# Side-chain changes in a minibinder against a Nocardiopsaceae sulfotransferase family protein

The target was a sulfotransferase family protein from Nocardiopsaceae, or possibly one domain of it. Its site combined an exposed strand with arginine-rich helices and loops. All structures and binding outcomes were computed, and none was measured experimentally.

Target sequence: MVRRVFVLCTGRCGSVTLARALQAHVLSHTVGHESRAHLIGPGRLDYPEGHVEVDNRLSWFLGELGKRFGDEPTYVHLTRDPEQVAASYARRYGVRAGIAPAYASGIIRARSPRTDAERLAAARAYVRTVTANIEAFLADKTRVVHMGIAAPEPGLSRLWDLAELSGDRLAAADALEQRHNAS

Starting 92-residue minibinder: VRYFELDDDGEPTSPPEGLRTPDEPVAAQTASGGVQLFQLRRRSRDADDADDYELTPAMYFAPDSDDDDYAKRPGETPDERVERIVRLLAEQ

Predicted starting complex, target first:
Amino acid sequence: MVRRVFVLCTGRCGSVTLARALQAHVLSHTVGHESRAHLIGPGRLDYPEGHVEVDNRLSWFLGELGKRFGDEPTYVHLTRDPEQVAASYARRYGVRAGIAPAYASGIIRARSPRTDAERLAAARAYVRTVTANIEAFLADKTRVVHMGIAAPEPGLSRLWDLAELSGDRLAAADALEQRHNAS
Amino acid sequence: VRYFELDDDGEPTSPPEGLRTPDEPVAAQTASGGVQLFQLRRRSRDADDADDYELTPAMYFAPDSDDDDYAKRPGETPDERVERIVRLLAEQ
Repeated sequence: MVRRVFVLCTGRCGSVTLARALQAHVLSHTVGHESRAHLIGPGRLDYPEGHVEVDNRLSWFLGELGKRFGDEPTYVHLTRDPEQVAASYARRYGVRAGIAPAYASGIIRARSPRTDAERLAAARAYVRTVTANIEAFLADKTRVVHMGIAAPEPGLSRLWDLAELSGDRLAAADALEQRHNAS
Repeated sequence: VRYFELDDDGEPTSPPEGLRTPDEPVAAQTASGGVQLFQLRRRSRDADDADDYELTPAMYFAPDSDDDDYAKRPGETPDERVERIVRLLAEQ
């Protein structure tokens, strides 16, 4: 039996970079990035065993994720400097169907941000709240990895061990380092 | 790139026949206009038969993806977008 892996993050934390590195170098698991994010209904969380999913929008499904899978999976909290995440979200505020604008006007119930400073403040609030929700969800899980995208190797090594990944861990680590330096 | 259509549940309407190499890109356009890539997965560890593989959803990119490199470009056809995304994933 091969356990599932869920990579949780706020978004803007290097999720595509991580998914590409794992997909290229992990043999034991299939790897998805937002692979079911477009589905409405029962298939949205229907992830198979032996699968790694990287999807920041899972942070909106933590209750259902926990009910469905509980402590079976290995969970990864992928992070980046929260100020860099907030700045990234603030620069992309005009993206249609974006999470940051939806949070600022639909959840916070404030007037839509109009200035760069207001957008950054809303983005910071989003990052803080989602990070807190992820950590609260993870508090009672036994297989948890904290991984920073700027220095991923300790978390990657831990993930390999906890999830019993097979393949070329060193090549995956090199791919993460090369992609990070290029951006 | 092997291209096929998906139904409303995200399943291939014309699944591929025969054994293919695992590294050949398999892609589909979803009903919402996104690009869904797949990975071949053995149903069991000892599988050596074409019928022992299944397609598992892998990378997905919505039409207005959060990542500008993967978002749909003005005037780009669906086939052009699939080829561009496959190239980006293979070369970078």

In the starting model, binder A58 and Y60, on the fourth strand, formed backbone hydrogen bonds with target H33. Binder Q39, R41 and T56 gathered around target T30, loop residues D66 and D68 formed salt bridges with target R57 and R92, and the binder's C-terminal end lay against target R20. Each candidate was compared with its parent, the best design so far.

## A58S, D64R and D69K

This candidate ranked worse, and the parent was kept. No reliable pose emerged. Binder D64 and D69 had grazed target R96 and R179, so reversing their charges may have introduced repulsion, although A58S, in the pairing strand, could also have contributed.

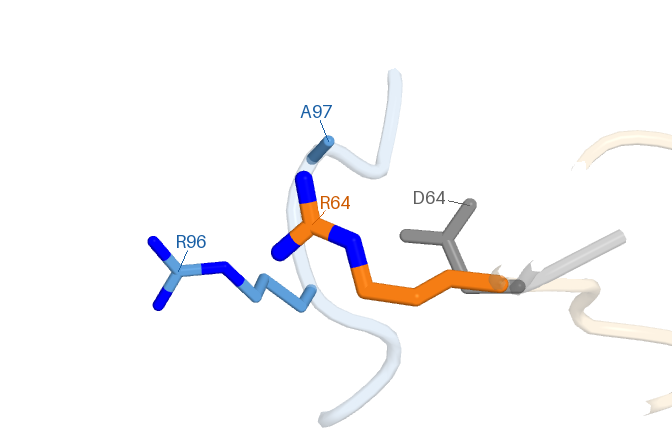
D64R overlaid on the parent's pose near target R96 and A97, with the old side chain gray, the new one orange and target residues blue. Here and below, any dashes link polar atoms that lie close in one sampled model; the text goes by what most predictions agree on, which may be fewer bonds.

## S32D and T56I

The pair was predicted to stabilize the complex greatly and became the parent. Binder I56 kept threonine's contact with target T30 and also reached target P48, while loop position 32 still only brushed target H38. Binder Y60 gained contact with target E34, and binder D66 lost its salt bridge to target R57. Added nonpolar packing was a plausible explanation, but neither change was tested alone.

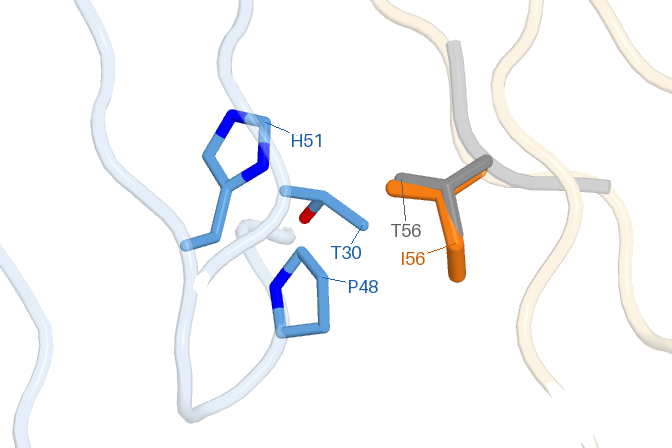
T56I beside target T30, P48 and H51.

## P57D and Q92R

These changes were expected to reduce affinity sharply and were discarded. The candidate had no dependable pose. Binder P57 had made little contact but may have shaped the pairing strand, while Q92R put a positive charge where glutamine had hydrogen-bonded to target R179.

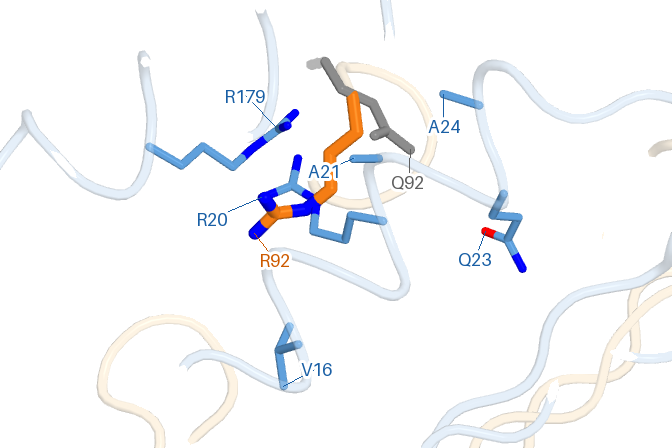
Q92R overlaid on the parent's pose near target R20 and R179.

## A58T and Q92R

The modelled interaction got weaker, so the parent stayed. Binder T58 kept the backbone bond to target H33 and touched target V31, but binder Q39 lost its hydrogen bond to the V31 backbone. Binder R92 gave up the bond to target R179 and lay against the like-charged target R20. Crowding or repulsion may have outweighed a new contact between binder D64 and target R96.

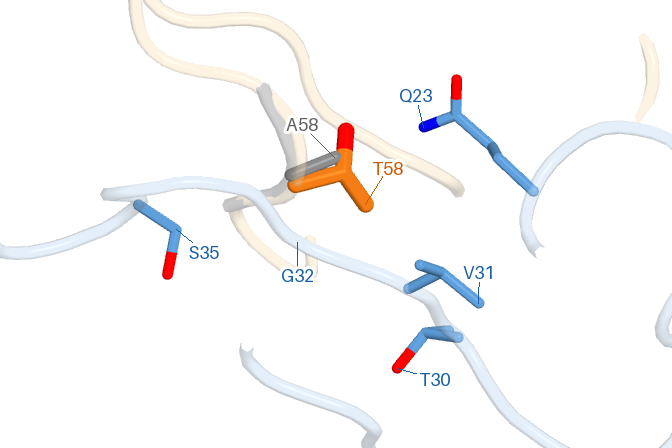
A58T near target T30, V31 and G32.

## D48S, M59F and Q92L

This candidate was expected to be a stronger binder and replaced the parent. Binder F59 retained methionine's contacts with target A19 and H33 and added R20 and Q23. Binder L92 exchanged the hydrogen bond to target R179 for packing against target R20, A21 and A175. Position 48 stayed out of steady contact, and binder Y60 left target E34. Both hydrophobic replacements probably suited the nonpolar stem of target R20 and its surroundings, though their shares were unresolved.

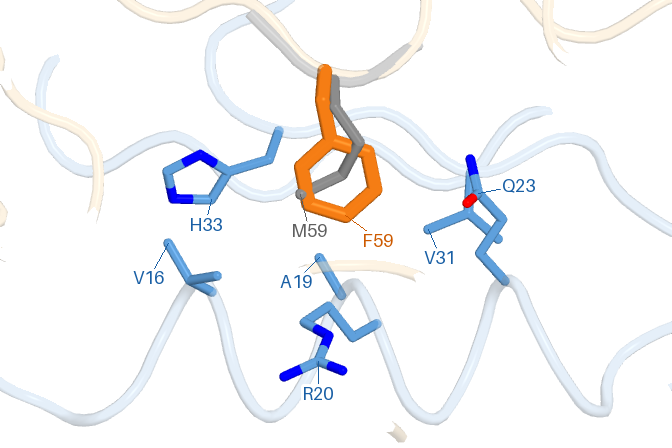
M59F among target A19, R20, Q23 and H33.

## A58L and D66N

The changes were predicted to destabilize the complex severely and were dropped. Binder L58 kept its backbone pairing and reached target T30, but binder Q39 lost its contacts with target Q23 and V31. Binder N66 rested on target R92 and V95 without the former backbone bonds to target R12 and R92, and binder D68 lost its salt bridge. Extra bulk and lost charge may each have disturbed one part of the interface.

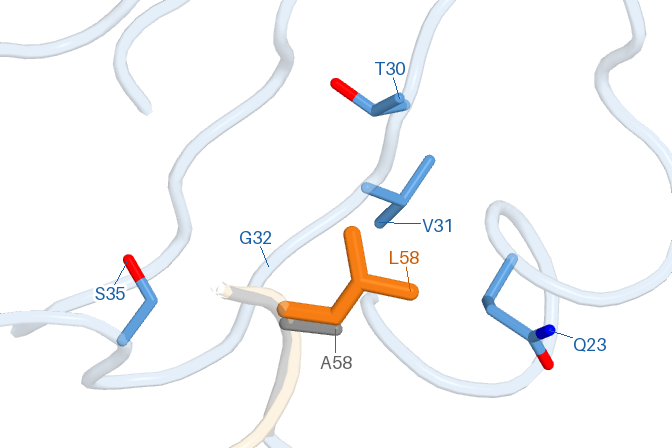
A58L near target Q23, T30 and V31.

## T30S and L92E

The candidate ranked about level with the parent, which was retained. Binder S30 lost threonine's contact with target H38, and binder E92 only skimmed target R20 and R179. Either the lost packing mattered little, or attraction between glutamate and the arginines compensated.

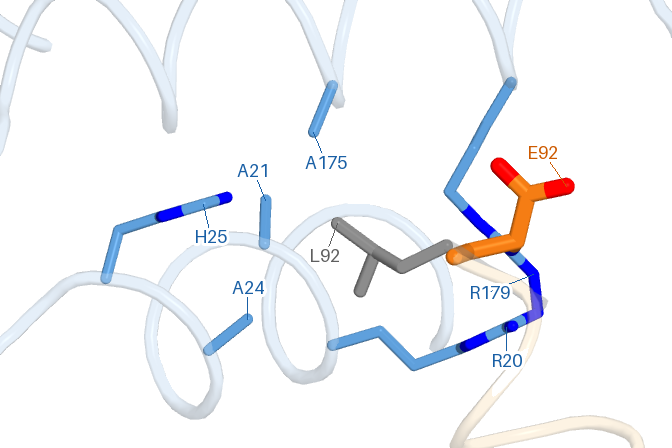
L92E near target R20, A175 and R179.

## T30H and Y60N

A weaker binder was expected from this pair, which was set aside. Binder H30 still lay against target H38. Binder N60 kept the backbone pairing and replaced tyrosine's packing on H38 with hydrogen bonds to that residue and the target E34 backbone. Binder E11 gained a salt bridge to target R36, but binder D66 approached the like-charged E34. The new polar bonds may have been a poor substitute for an aromatic ring.

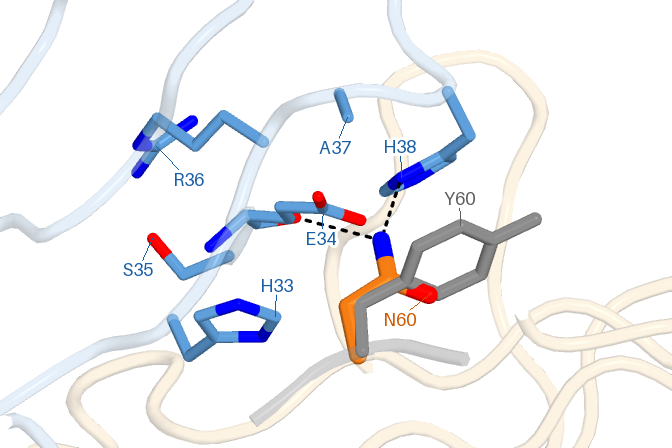
Y60N beside target H33, E34, S35 and H38.

## D64I and L89I

These changes were expected to reduce affinity and were not kept. Binder I64 packed against target R96 but lacked aspartate's complementary charge, while binder I89, in the helix, still touched target R20. Binder D66 lost its backbone bond to target R12, and binder L92 left target A175, suggesting small disturbances in both regions.

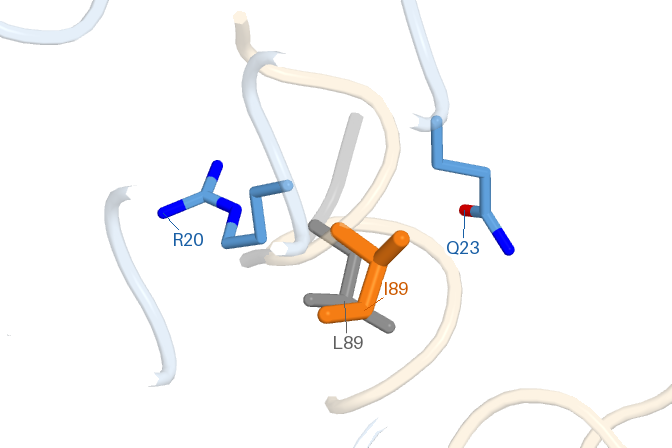
L89I beside target R20 and Q23.

## Q39R and L92I

The modelled interaction weakened, leaving the parent in place. Binder Q39, on the third strand, had packed against target Q23 and T30 and hydrogen-bonded to the V31 backbone, whereas arginine merely grazed Q23. Binder I92 kept only target R20. Since E92 had shed its packing in a candidate with no net penalty, Q39R seemed the likelier cause.

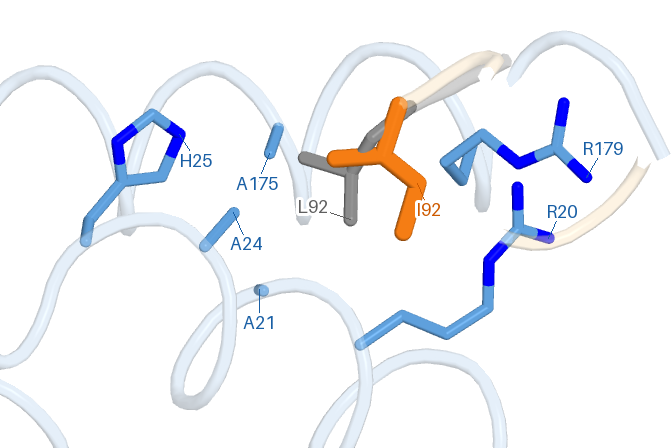
L92I near target R20, A21 and A175.

## P57N and S65L

This candidate ranked far worse and was rejected. No convincing pose was obtained. Binder P57 and S65 had touched the target only lightly, so their contacts did not explain the result, and altered backbone shape remained a possibility.

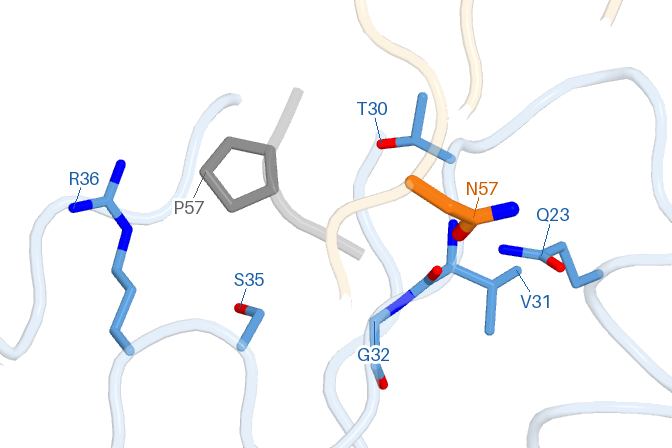
P57N overlaid on the parent's pose near target G32, S35 and R36.

## Q36L and D67N

Predicted affinity was essentially unchanged, and the parent stood. Binder L36 packed against target H38, which glutamine had only brushed, and position 67 remained marginal. Gains elsewhere, including a salt bridge from binder E11 to target R36, may have offset contacts lost with target R20, Q23 and A175.

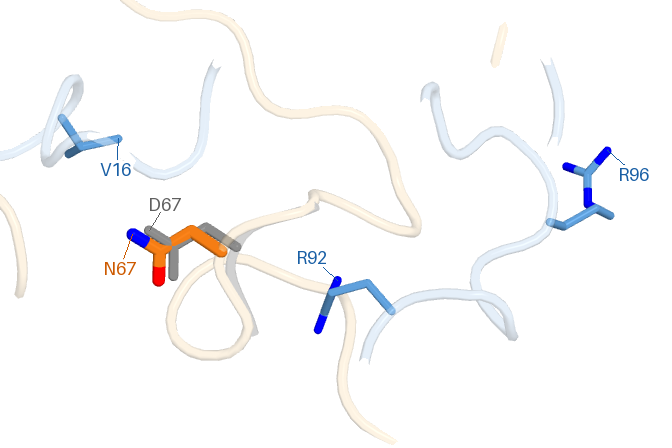
D67N near target V16, R92 and R96.

## F59N and L88W

The pair was predicted to destabilize the complex and was not carried forward. Binder N59 offered a hydrogen bond to target Q23 in place of the ring's broad packing, and binder D66 lost its backbone bonds to target R12 and R92. Binder W88 added packing against target V16 and R20, apparently too little to compensate.

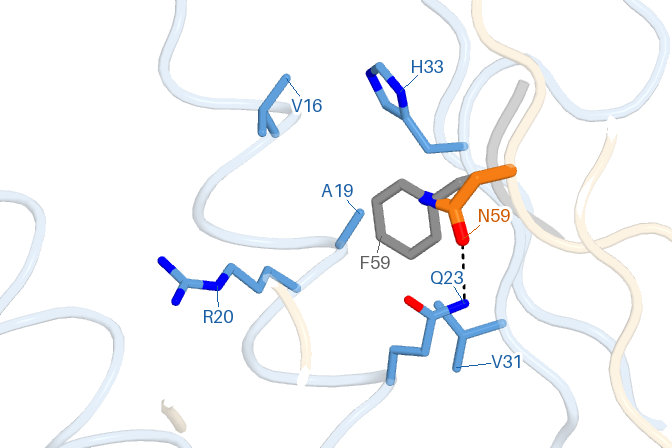
F59N among target A19, R20, Q23 and H33.

## A58Y, F59H and D66Q

This candidate was expected to be a much weaker binder and was discarded. It yielded no trustworthy pose. A large ring in the binder's pairing strand, a more polar residue facing target A19 and a lost charge near target R92 were all possible causes.

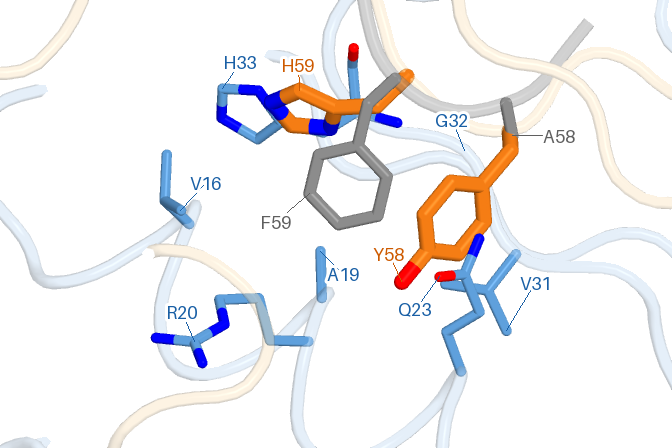
A58Y and F59H overlaid on the parent's pose near target A19, R20, V31 and H33.

## D32S, I56V and F59M

The candidate ranked worse, so the parent remained. Binder V56 no longer reached target P48, binder M59 lost target R20 and Q23, and binder S32 had no steady contact. This supported the inferred value of packing at positions 56 and 59 without separating the changes.

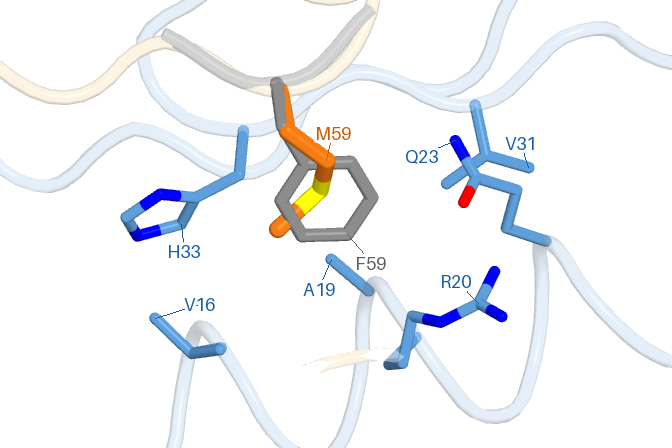
F59M among target A19, R20, Q23 and H33.

## P57I and D66E

The modelled interaction got much weaker, and neither change was kept. No pose could be assigned with confidence. Binder E66 preserved the negative charge, which pointed to its extra length or to the loss of binder P57.

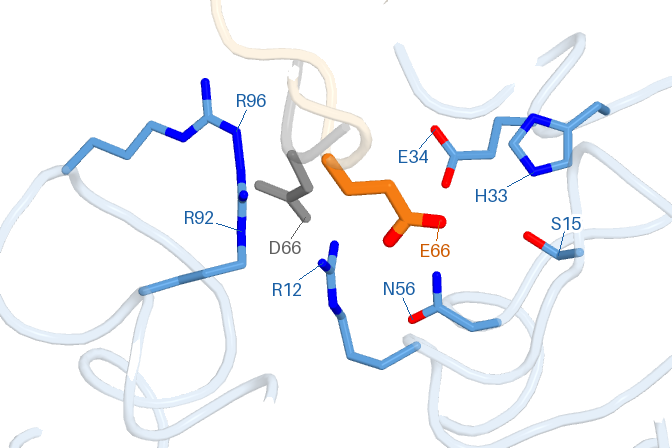
D66E overlaid on the parent's pose near target R12, E34 and R92.

## D8A and Q29I

These changes were expected to enhance affinity and were adopted. Neither position, in a binder loop and the second strand respectively, had steady target contact before or after. Binder E11 gained a salt bridge to target R36 and binder L92 reached target R179, while some contacts with target R20 and A175 were lost. Any benefit was presumably indirect, as the contacts did not clearly explain it.

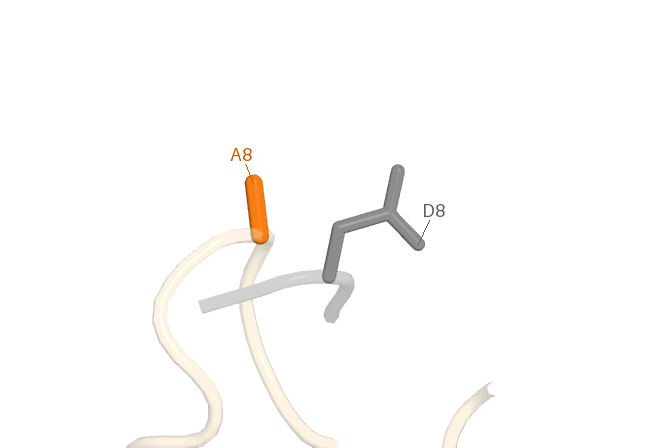
D8A, with no target residue close enough to be drawn.

## The resulting design

The best design carried D8A, Q29I, S32D, D48S, T56I, M59F and Q92L. It ranked far better than the start, and its interface was predicted with confidence.

Final sequence: VRYFELDADGEPTSPPEGLRTPDEPVAAITADGGVQLFQLRRRSRDASDADDYELIPAFYFAPDSDDDDYAKRPGETPDERVERIVRLLAEL

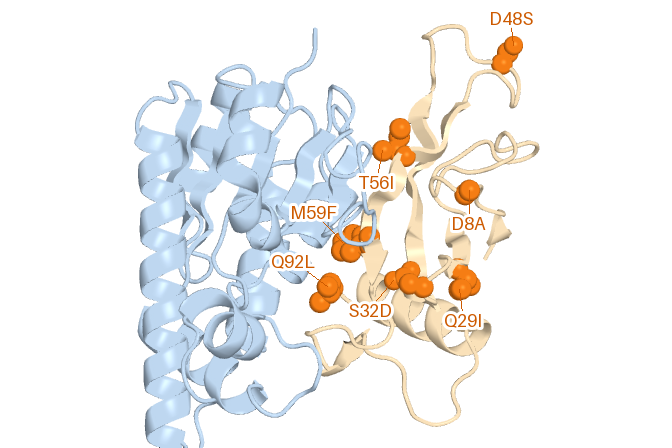
The final complex, with the target pale blue, the binder pale orange and side chains that differ from the start as orange spheres.

## What the predictions favored

The predictions favored a binder strand paired with target H33 through positions 58 and 60, flanked by hydrophobic packing: I56 against target T30 and P48, F59 against target A19, R20, Q23 and H33, and Y60 against target S35 and H38. Binder Q39 and R41 supplied hydrogen bonds to the backbones of target V31 and E49. Acidic binder residues complemented the arginines, with E11, D64, D66 and D68 meeting target R36, R96, R57 and R92, respectively, in the final model. Binder position 92 accommodated leucine or glutamate.

The predictions disfavored replacing binder P57 or D66, enlarging A58, losing the aromatic rings at 59 and 60, and adding positive charge near the target's arginines. Every candidate combined several changes, so these preferences remained inferences from the overall pattern.